# A nanobody at the sheet edge of clostridial HPr

HPr is a small bacterial phosphocarrier protein, best known for relaying phosphate during sugar uptake. The version targeted here came from Clostridia, and the sequence may cover just one domain.

Target sequence: MVSEKVIVLNPTGLHARPAAQLIKTAAQFKSHIIISKDNQQGSAKSLIALLGLGIRQGTEITVMAEGPDEEDALSSLIELIRSGFGELKSY

The binder was a 115-residue nanobody, numbered sequentially along its chain rather than by an antibody scheme.

Starting nanobody: QVQLVESGGGLVQAGGSLRLSCAASGFSGPIHVMAWYRQAPGKEREWVAAIVISTDIPKYADSVKGRFTISRDNAKNTVYLQMNSLKPEDTAVYYCYVEPKNTYWGQGTQVTVSA

Co-folded model of the target and the binder:
């Protein structure tokens, strides 16, 4: 199992569209992937679970991956989150 | 060993200014994000501002936009928060946050804004 913490910086947080992007990326991997905020967790492959976490801009989350492709899964999800789901301006 | 050294807090009247700084050292890899959070008594910690190191793009919480400016020293791992037009609502302990692969938090610096 591997994990990494990351701050969500895009304006909409993990609302419907960014959550759908995260799910699409997570679905490419065989690993079990969990998003954690404080004491609450949800599968990165479940829209209802992700929306239920209430992740906004500025929220620190933990991404955890366990499985045969866990390192690749973690790396890909962290990069997607750190990029801001295409919502960060370069100005 | 990782060290975060925060400074610049204090007591100021409403409308005043303070400049916080946080010097980060002891990291073995690149730093991706530097940020400030704050926590008022009896409230949850809230995000204030962040700067993405690779791009120098600043981001701000709505409550501080136009009043606070996050910046960094290009030559060293130091982040600053210029806080202008301070309000009593800004009273909190301000925490430095640094994001390499593992995240690190400072011990906090108190900011008190009197009416």

The site centred on a target strand running from Glu4 through Lys5 and Val6 to Ile7, with Gly58 and Glu60 alongside. Around it lay Leu9 and Gln57 in loops, Arg82 on a helix and the tail near Ser90. The nanobody approached with its three binding loops, CDR1 to CDR3, and framework residues Tyr37 and Trp47.

Every structure and outcome here was predicted, with no input from binding measurements. Each mutant was made from, and compared with, the best design up to that point, called the baseline.

## CDR1 and the target helix

The first mutant paired p.His32Trp in CDR1 with p.Val52Met in CDR2, and the modelled interface deteriorated sharply. The binder's His32 had rested against the target's Arg82, while Val52 had only grazed target Leu9. The mutant could not be placed reliably on HPr. Both replacements were bulkier, so crowding was plausible, but neither could be blamed individually.

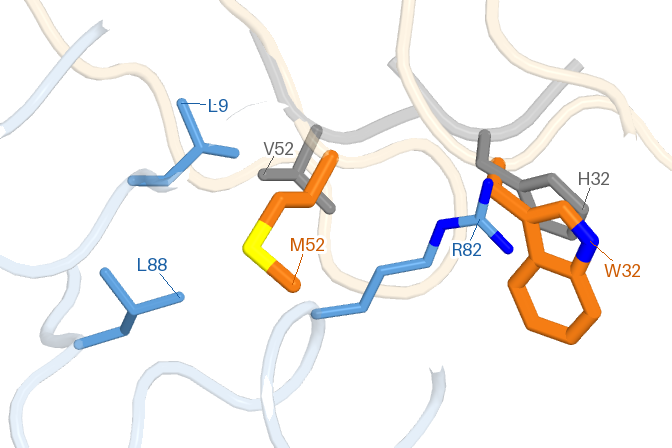
The p.His32Trp and p.Val52Met edits near target Leu9, Arg82 and Leu88, with old side chains in gray, new ones in orange and target residues in blue. The close-ups each come from a single predicted structure, whose polar contacts are dashed; the text follows the consensus of the predictions, so the two can differ.

## CDR3 along the strand

With p.Lys101Phe, the nanobody was expected to be a weaker binder. Its Lys101 had lain against the target's Glu4, and with phenylalanine there the binding position became uncertain. An uncharged ring was probably a poorer neighbour for that acid than a flexible, positive side chain.

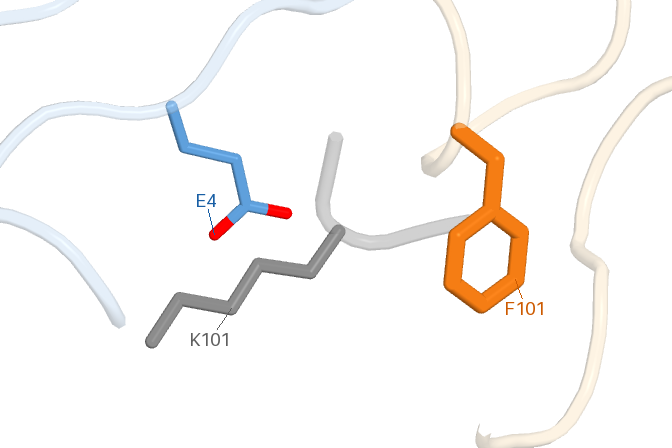
The p.Lys101Phe edit beside target Glu4, overlaid on the baseline's pose.

Combining p.Tyr97Gly with p.Lys101Phe made the modelled interface deteriorate severely. The binder's Tyr97 had touched the target's Ile7 and Glu60 and hydrogen-bonded to the latter. Glycine left no side chain for either job, and no dependable arrangement emerged. The loss exceeded that from p.Lys101Phe alone, suggesting that emptying position 97 carried its own cost.

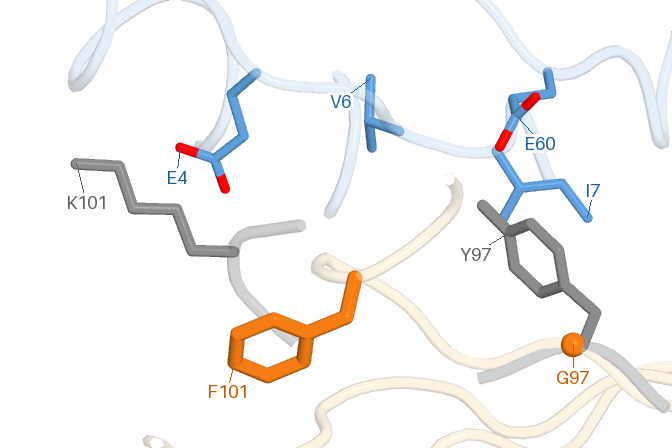
The p.Tyr97Gly and p.Lys101Phe edits near target Glu4, Val6, Ile7 and Glu60, overlaid on the baseline's pose.

## The target's tail and helix

The CDR2 edit p.Ile57Val left the modelled interface essentially unchanged. Isoleucine had sat against the target's Ser90, which valine, one carbon smaller, only brushed. That peripheral contact seemed to contribute little, and the baseline kept its isoleucine.

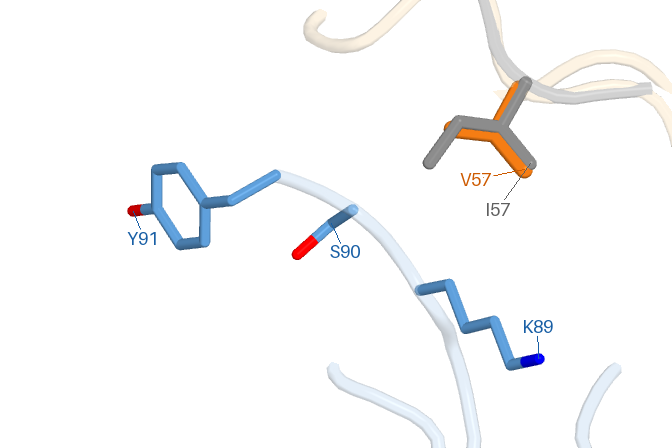
The p.Ile57Val edit beside target Lys89, Ser90 and Tyr91.

The modelled interface improved with p.His32Arg. Like histidine, the arginine lay against the target's Arg82, but it also reached target Glu79 and formed a salt bridge, a close pairing of opposite charges. That gain apparently outweighed both the positive charge now close to Arg82 and some lost hydrophobic contact, as binder Val33 left target Ile7, and Trp47 and Ala50 left target Leu9. This mutant became the baseline.

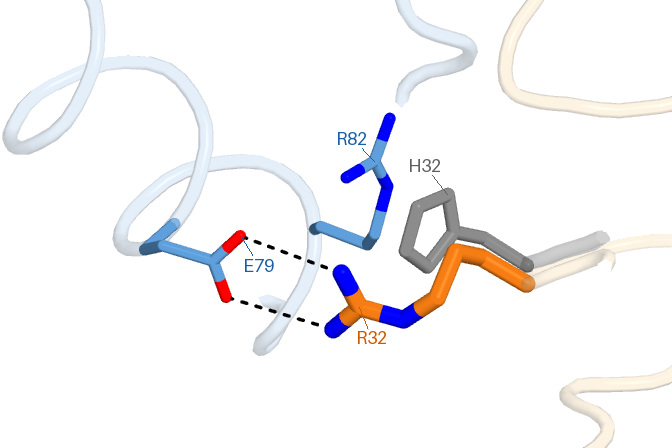
The p.His32Arg edit with target Glu79 and Arg82.

## CDR3 between Ile7, Glu60 and Arg82

An arginine in CDR3, p.Tyr97Arg, gave what was expected to be a weaker binder. The tyrosine had been touching the target's Ile7 and Glu60, and the mutant had no well-defined position on HPr. Arginine might look like a natural partner for Glu60, but its charged tip may have suited the hydrophobic Ile7 poorly.

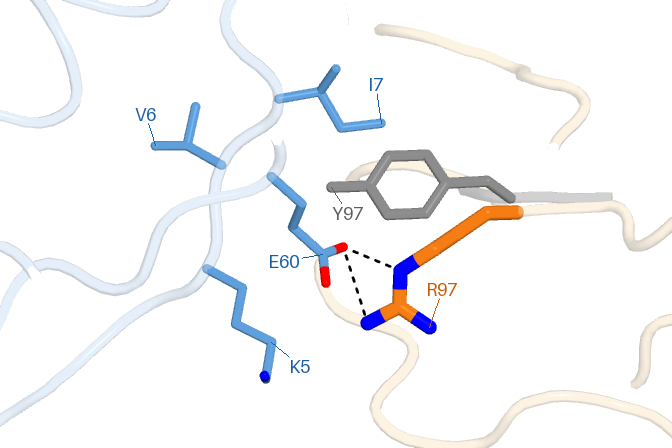
The p.Tyr97Arg edit among target Lys5, Val6, Ile7 and Glu60.

When p.Arg32Trp and p.Glu99Ala were made together, the modelled interface deteriorated greatly. Along with Arg32's bridge to target Glu79, this pair removed the binder's Glu99, which had touched target Val6, hydrogen-bonded to the Ile7 backbone and formed a salt bridge with Arg82. Losing both charged links to the helix could explain why no convincing complex appeared, though the two effects were inseparable.

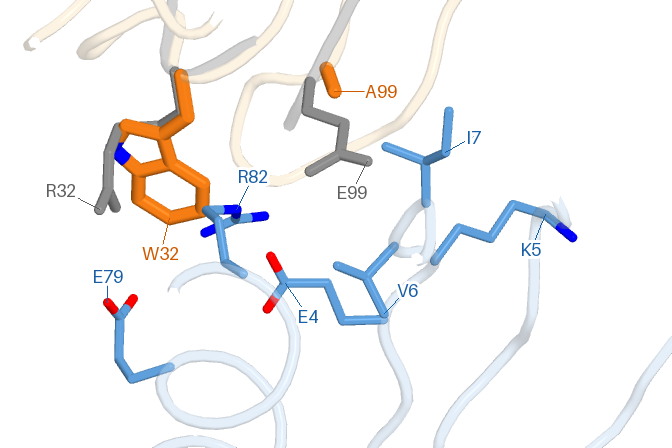
The p.Arg32Trp and p.Glu99Ala edits near the target's Glu4 to Ile7 strand, Glu79 and Arg82, overlaid on the baseline's pose.

A much weaker binder was also expected from p.Tyr97Lys with p.Lys101His. In this baseline, the binder's Lys101 lay along target Lys5 and formed a salt bridge with Glu60. Histidine, shorter and mostly neutral, was unlikely to preserve that bridge, while lysine at 97 would bring a charge toward target Ile7. Either could have contributed to the mutant's uncertain placement.

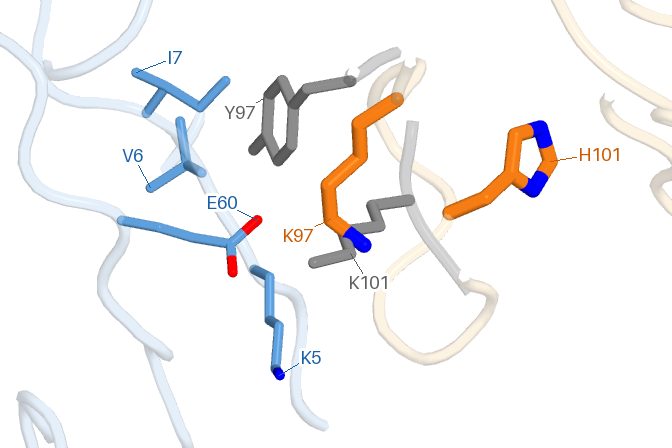
The p.Tyr97Lys and p.Lys101His edits around target Lys5, Val6, Ile7 and Glu60.

On its own, p.Glu99Asn caused the modelled interface to deteriorate steeply. Asparagine can form hydrogen bonds, but it is shorter than glutamate and uncharged, and it yielded no trustworthy complex. The binder seemed to need both reach and negative charge here to link the target's Ile7 backbone with Arg82.

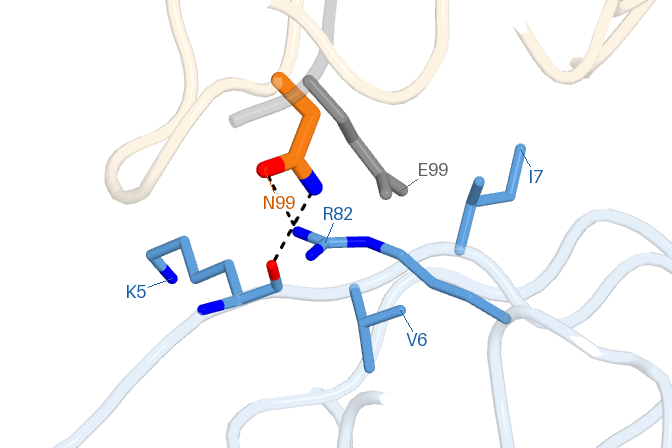
The p.Glu99Asn edit near target Lys5, Val6, Ile7 and Arg82.

## CDR2 by Leu9 and Leu88, with CDR3 opposite

The mutant carrying p.Lys59Met and p.Lys101Arg was expected to be a stronger binder. In CDR2, Lys59 had touched only the target's Leu88, whereas methionine touched both Leu9 and Leu88, a sensible setting for a flexible hydrophobic chain. Arg101 kept the salt bridge to target Glu60 but gave up the contact with Lys5. Elsewhere, binder Tyr97 gained a hydrogen bond to the target's Ile7 backbone, and Glu99 settled against Arg82. Both edits entered the baseline, with their separate contributions unknown.

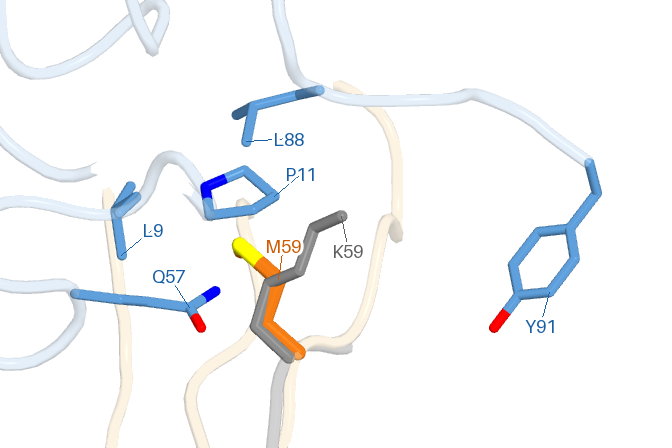
The p.Lys59Met edit among target Leu9, Pro11, Gln57, Leu88 and Tyr91.

Next came p.Ile57Arg with p.Arg101Tyr, and the modelled interface deteriorated markedly. The binder's Ile57 had been lying along target Leu88, Lys89 and Ser90, while arginine touched Leu88 and Tyr91. Tyr101 lost the bridge to Glu60 and found no lasting partner. Other contacts also disappeared, including Arg32's bridge to target Glu79 and Tyr97's bond to the Ile7 backbone, and binder Glu44 came near the like-charged target Asp38. The result fitted a preference for positive charge at 101, though the edit at 57 may have shared the blame.

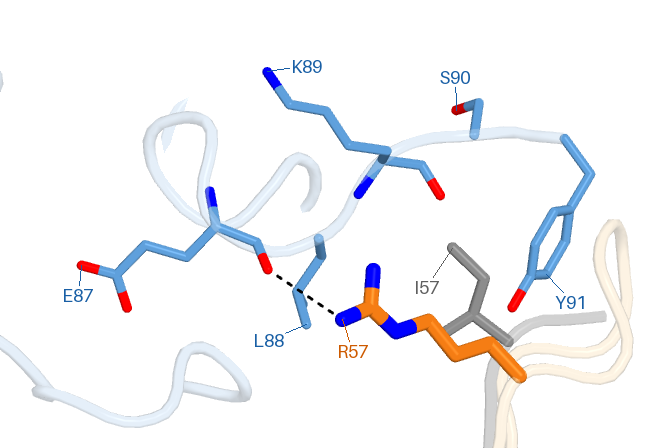
The p.Ile57Arg edit beside the target's tail, from Glu87 to Tyr91.

## The CDR3 side chains facing Val6 and Ile7

The p.Glu99Ile mutant was expected to be a far weaker binder. Isoleucine could in principle lie against the target's Val6, but its side chain could neither hydrogen-bond to the Ile7 backbone nor pair with Arg82. No reliable binding mode remained, suggesting that hydrophobic contact could not replace glutamate's polar interactions.

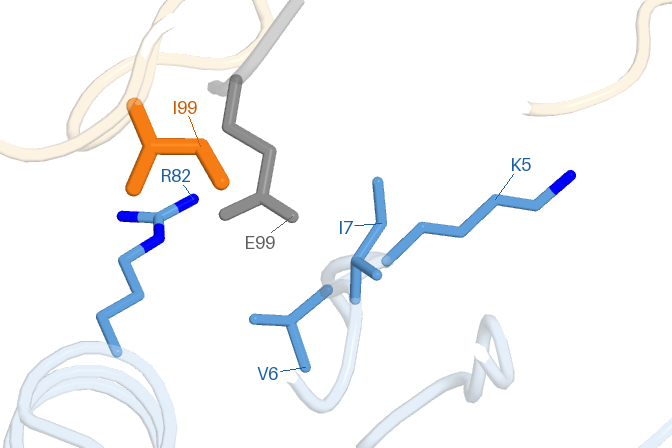
The p.Glu99Ile edit facing target Lys5, Val6, Ile7 and Arg82.

With p.Tyr97Leu, the modelled interface improved substantially. Tyrosine had touched the target's Ile7 and Glu60 and hydrogen-bonded to the Ile7 backbone and to Glu60. Leucine kept only the hydrophobic contact with Ile7. Further along CDR3, however, Asn102 gained a hydrogen bond to the backbone of target Lys5, and Thr103 came to rest on Lys5 and Val6.

The smaller side chain may have let the loop lie closer to the strand while still covering Ile7, which glycine could not do and charged residues would do poorly. The gain came despite binder Arg32 losing its bridge to target Glu79, Val33 leaving Arg82 and Tyr37 leaving Ile7. Leu97 was carried into the baseline.

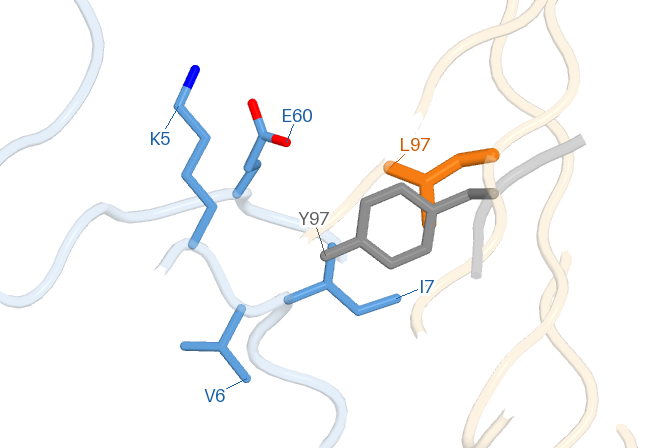
The p.Tyr97Leu edit with target Lys5, Val6, Ile7 and Glu60.

Together, p.Arg32His and p.Glu99Lys were expected to produce a much weaker binder. Both original side chains had touched the target's Arg82, and the mutant could not be positioned with any certainty. Histidine had been workable at 32 in the starting design, so suspicion fell on Lys99, which replaced a salt bridge partner with a like charge. The pairing left that inference unconfirmed.

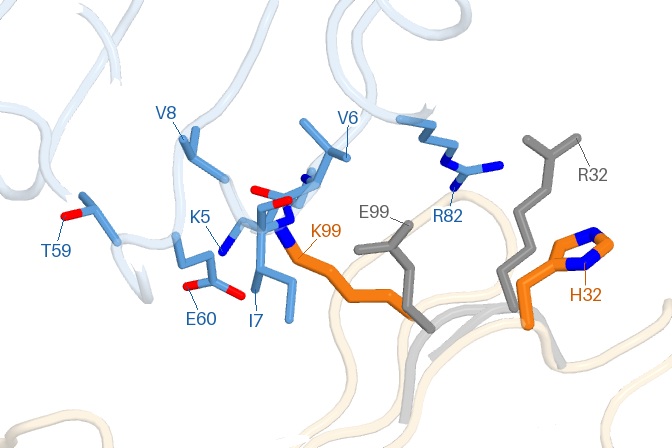
The p.Arg32His and p.Glu99Lys edits near target Lys5 to Val8, Thr59, Glu60 and Arg82, overlaid on the baseline's pose.

## Backbone contacts and the hydrophobic patch

The modelled interface deteriorated heavily with p.Thr55Glu and p.Asn102Val. In CDR2, Thr55 had made no persistent contact with HPr. Asn102 had hydrogen-bonded through its own backbone to target Glu4 and had also bonded to the Lys5 backbone. Valine's lack of a polar side chain offered one reason why no clear complex formed, although the new charge at 55 could also have mattered.

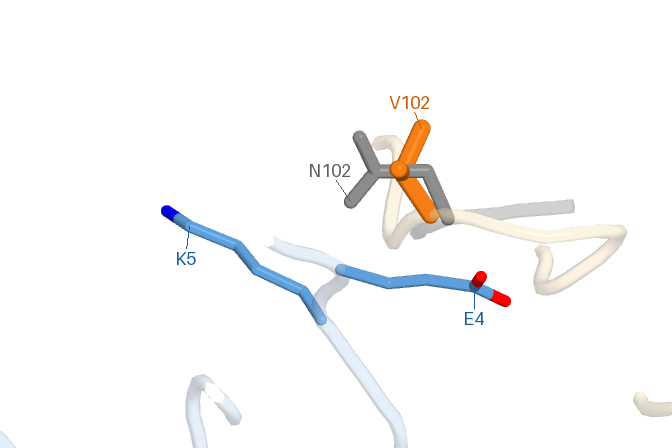
The p.Asn102Val edit near target Glu4 and Lys5, overlaid on the baseline's pose.

A weaker binder was expected from p.Pro100Gln. Glutamine retained the proline's backbone hydrogen bond to the target's Arg82, and binder Asn102 and Thr103 even added contacts with target Lys5 and Glu60, respectively. The contacts did not explain the loss, though proline's rigidity may have helped hold CDR3 in shape.

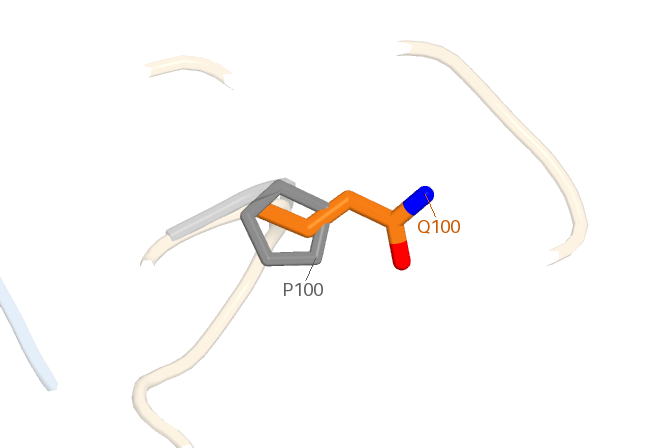
The p.Pro100Gln edit, with no target residue near enough to be drawn.

In CDR1, p.Val33Ile left the modelled interface about level. Both side chains touched the target's Ile7 and Leu9. Binder Arg32 gained hydrogen bonds to the backbones of target Ile7 and Arg82, and Trp47 returned to Leu9, while Glu99 lay less closely against Arg82. The patch seemed to accept either branched hydrophobic residue, and the baseline kept valine.

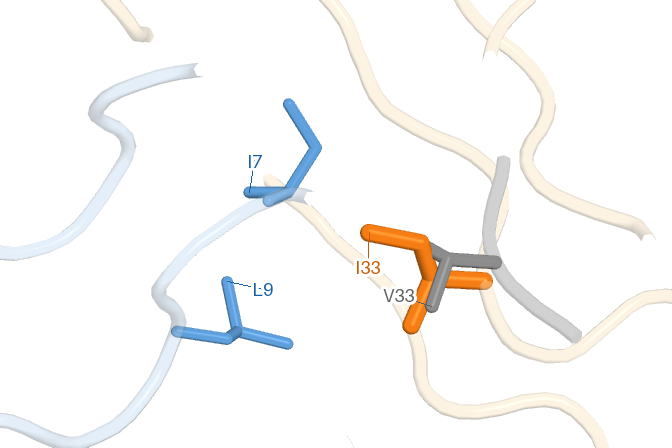
The p.Val33Ile edit against target Ile7 and Leu9.

The p.Asn102Leu edit made the modelled interface deteriorate drastically. Asparagine had tied CDR3 to the target's Glu4 and Lys5 backbone, and leucine gave no dependable placement. Since the two are similar in size, the missing polar amide was the likeliest cause, in keeping with the earlier mutant containing Val102.

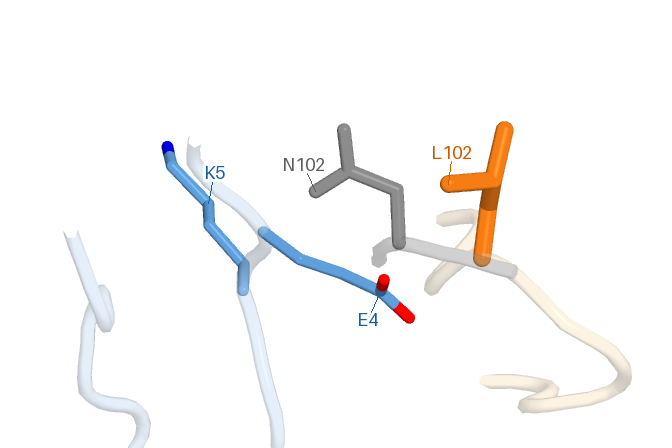
The p.Asn102Leu edit beside target Glu4 and Lys5.

## Charge beside Arg82

With p.Arg32Asp, the nanobody was expected to be a far weaker binder. Its Arg32 had lain against the target's Arg82 despite their like charges, so an acid might have seemed a better match, yet the complex became ill-defined. Aspartate may have been too short to keep that contact, or been repelled by the target's Glu79 or the binder's own Glu99. The contacts alone did not settle it.

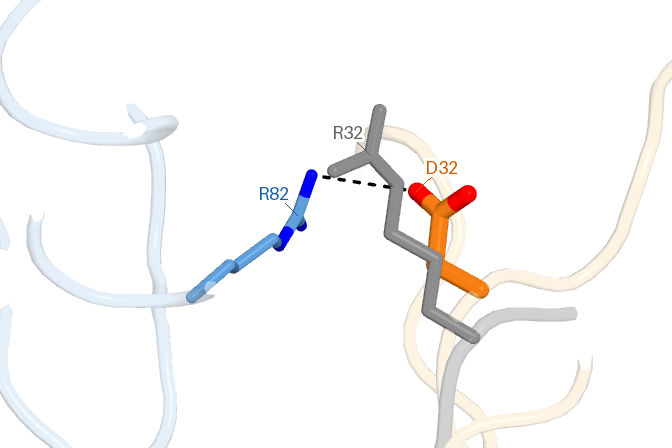
The p.Arg32Asp edit next to target Arg82.

## The whole interface

The best design overall carried p.His32Arg, p.Lys59Met, p.Tyr97Leu and p.Lys101Arg. It was expected to be a much stronger binder than the starting nanobody, and its interface was predicted with confidence.

Final nanobody: QVQLVESGGGLVQAGGSLRLSCAASGFSGPIRVMAWYRQAPGKEREWVAAIVISTDIPMYADSVKGRFTISRDNAKNTVYLQMNSLKPEDTAVYYCLVEPRNTYWGQGTQVTVSA

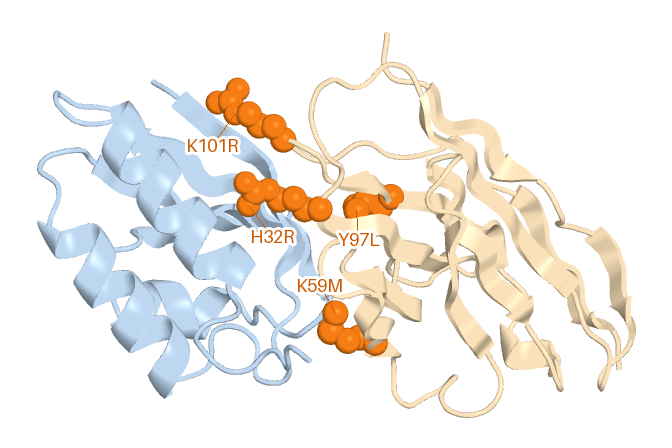
The final complex, with HPr in pale blue, the nanobody in pale orange and the side chains that differ from the start as orange spheres.

## What this face of HPr wants

The predictions favored a CDR3 lying closely along the target's Glu4 to Ile7 strand. Binder position 99 called for glutamate, linking the Ile7 backbone to Arg82, and position 102 for asparagine, bonding to the strand's backbone. Leucine was the best residue tried at 97, against Ile7, and proline was preferred to glutamine at 100. Position 101 suited a long positive side chain, with the final arginine pairing with target Glu4 rather than Glu60. That acid instead took hydrogen bonds from binder Thr103 and Trp105.

Around this core, the models favored arginine at binder position 32, against the target's Arg82, even after its Glu79 bridge was gone. Hydrophobic Val33, Ala50 and Met59 covered target Leu9, though methionine was never tested alone, while framework Tyr37 and Trp47 met the target around Gly58. Small hydrophobic swaps at 33 and 57 made little difference.

The predictions argued against replacing Glu99, putting a hydrophobic residue at 102 or an aromatic one at 101, leaving 97 empty or making it positive, and placing aspartate at 32. A nearby opposite charge on the target was not enough to justify a charged side chain, and giving up hydrogen bonds could pay when the rest of the loop appeared to fit the strand better.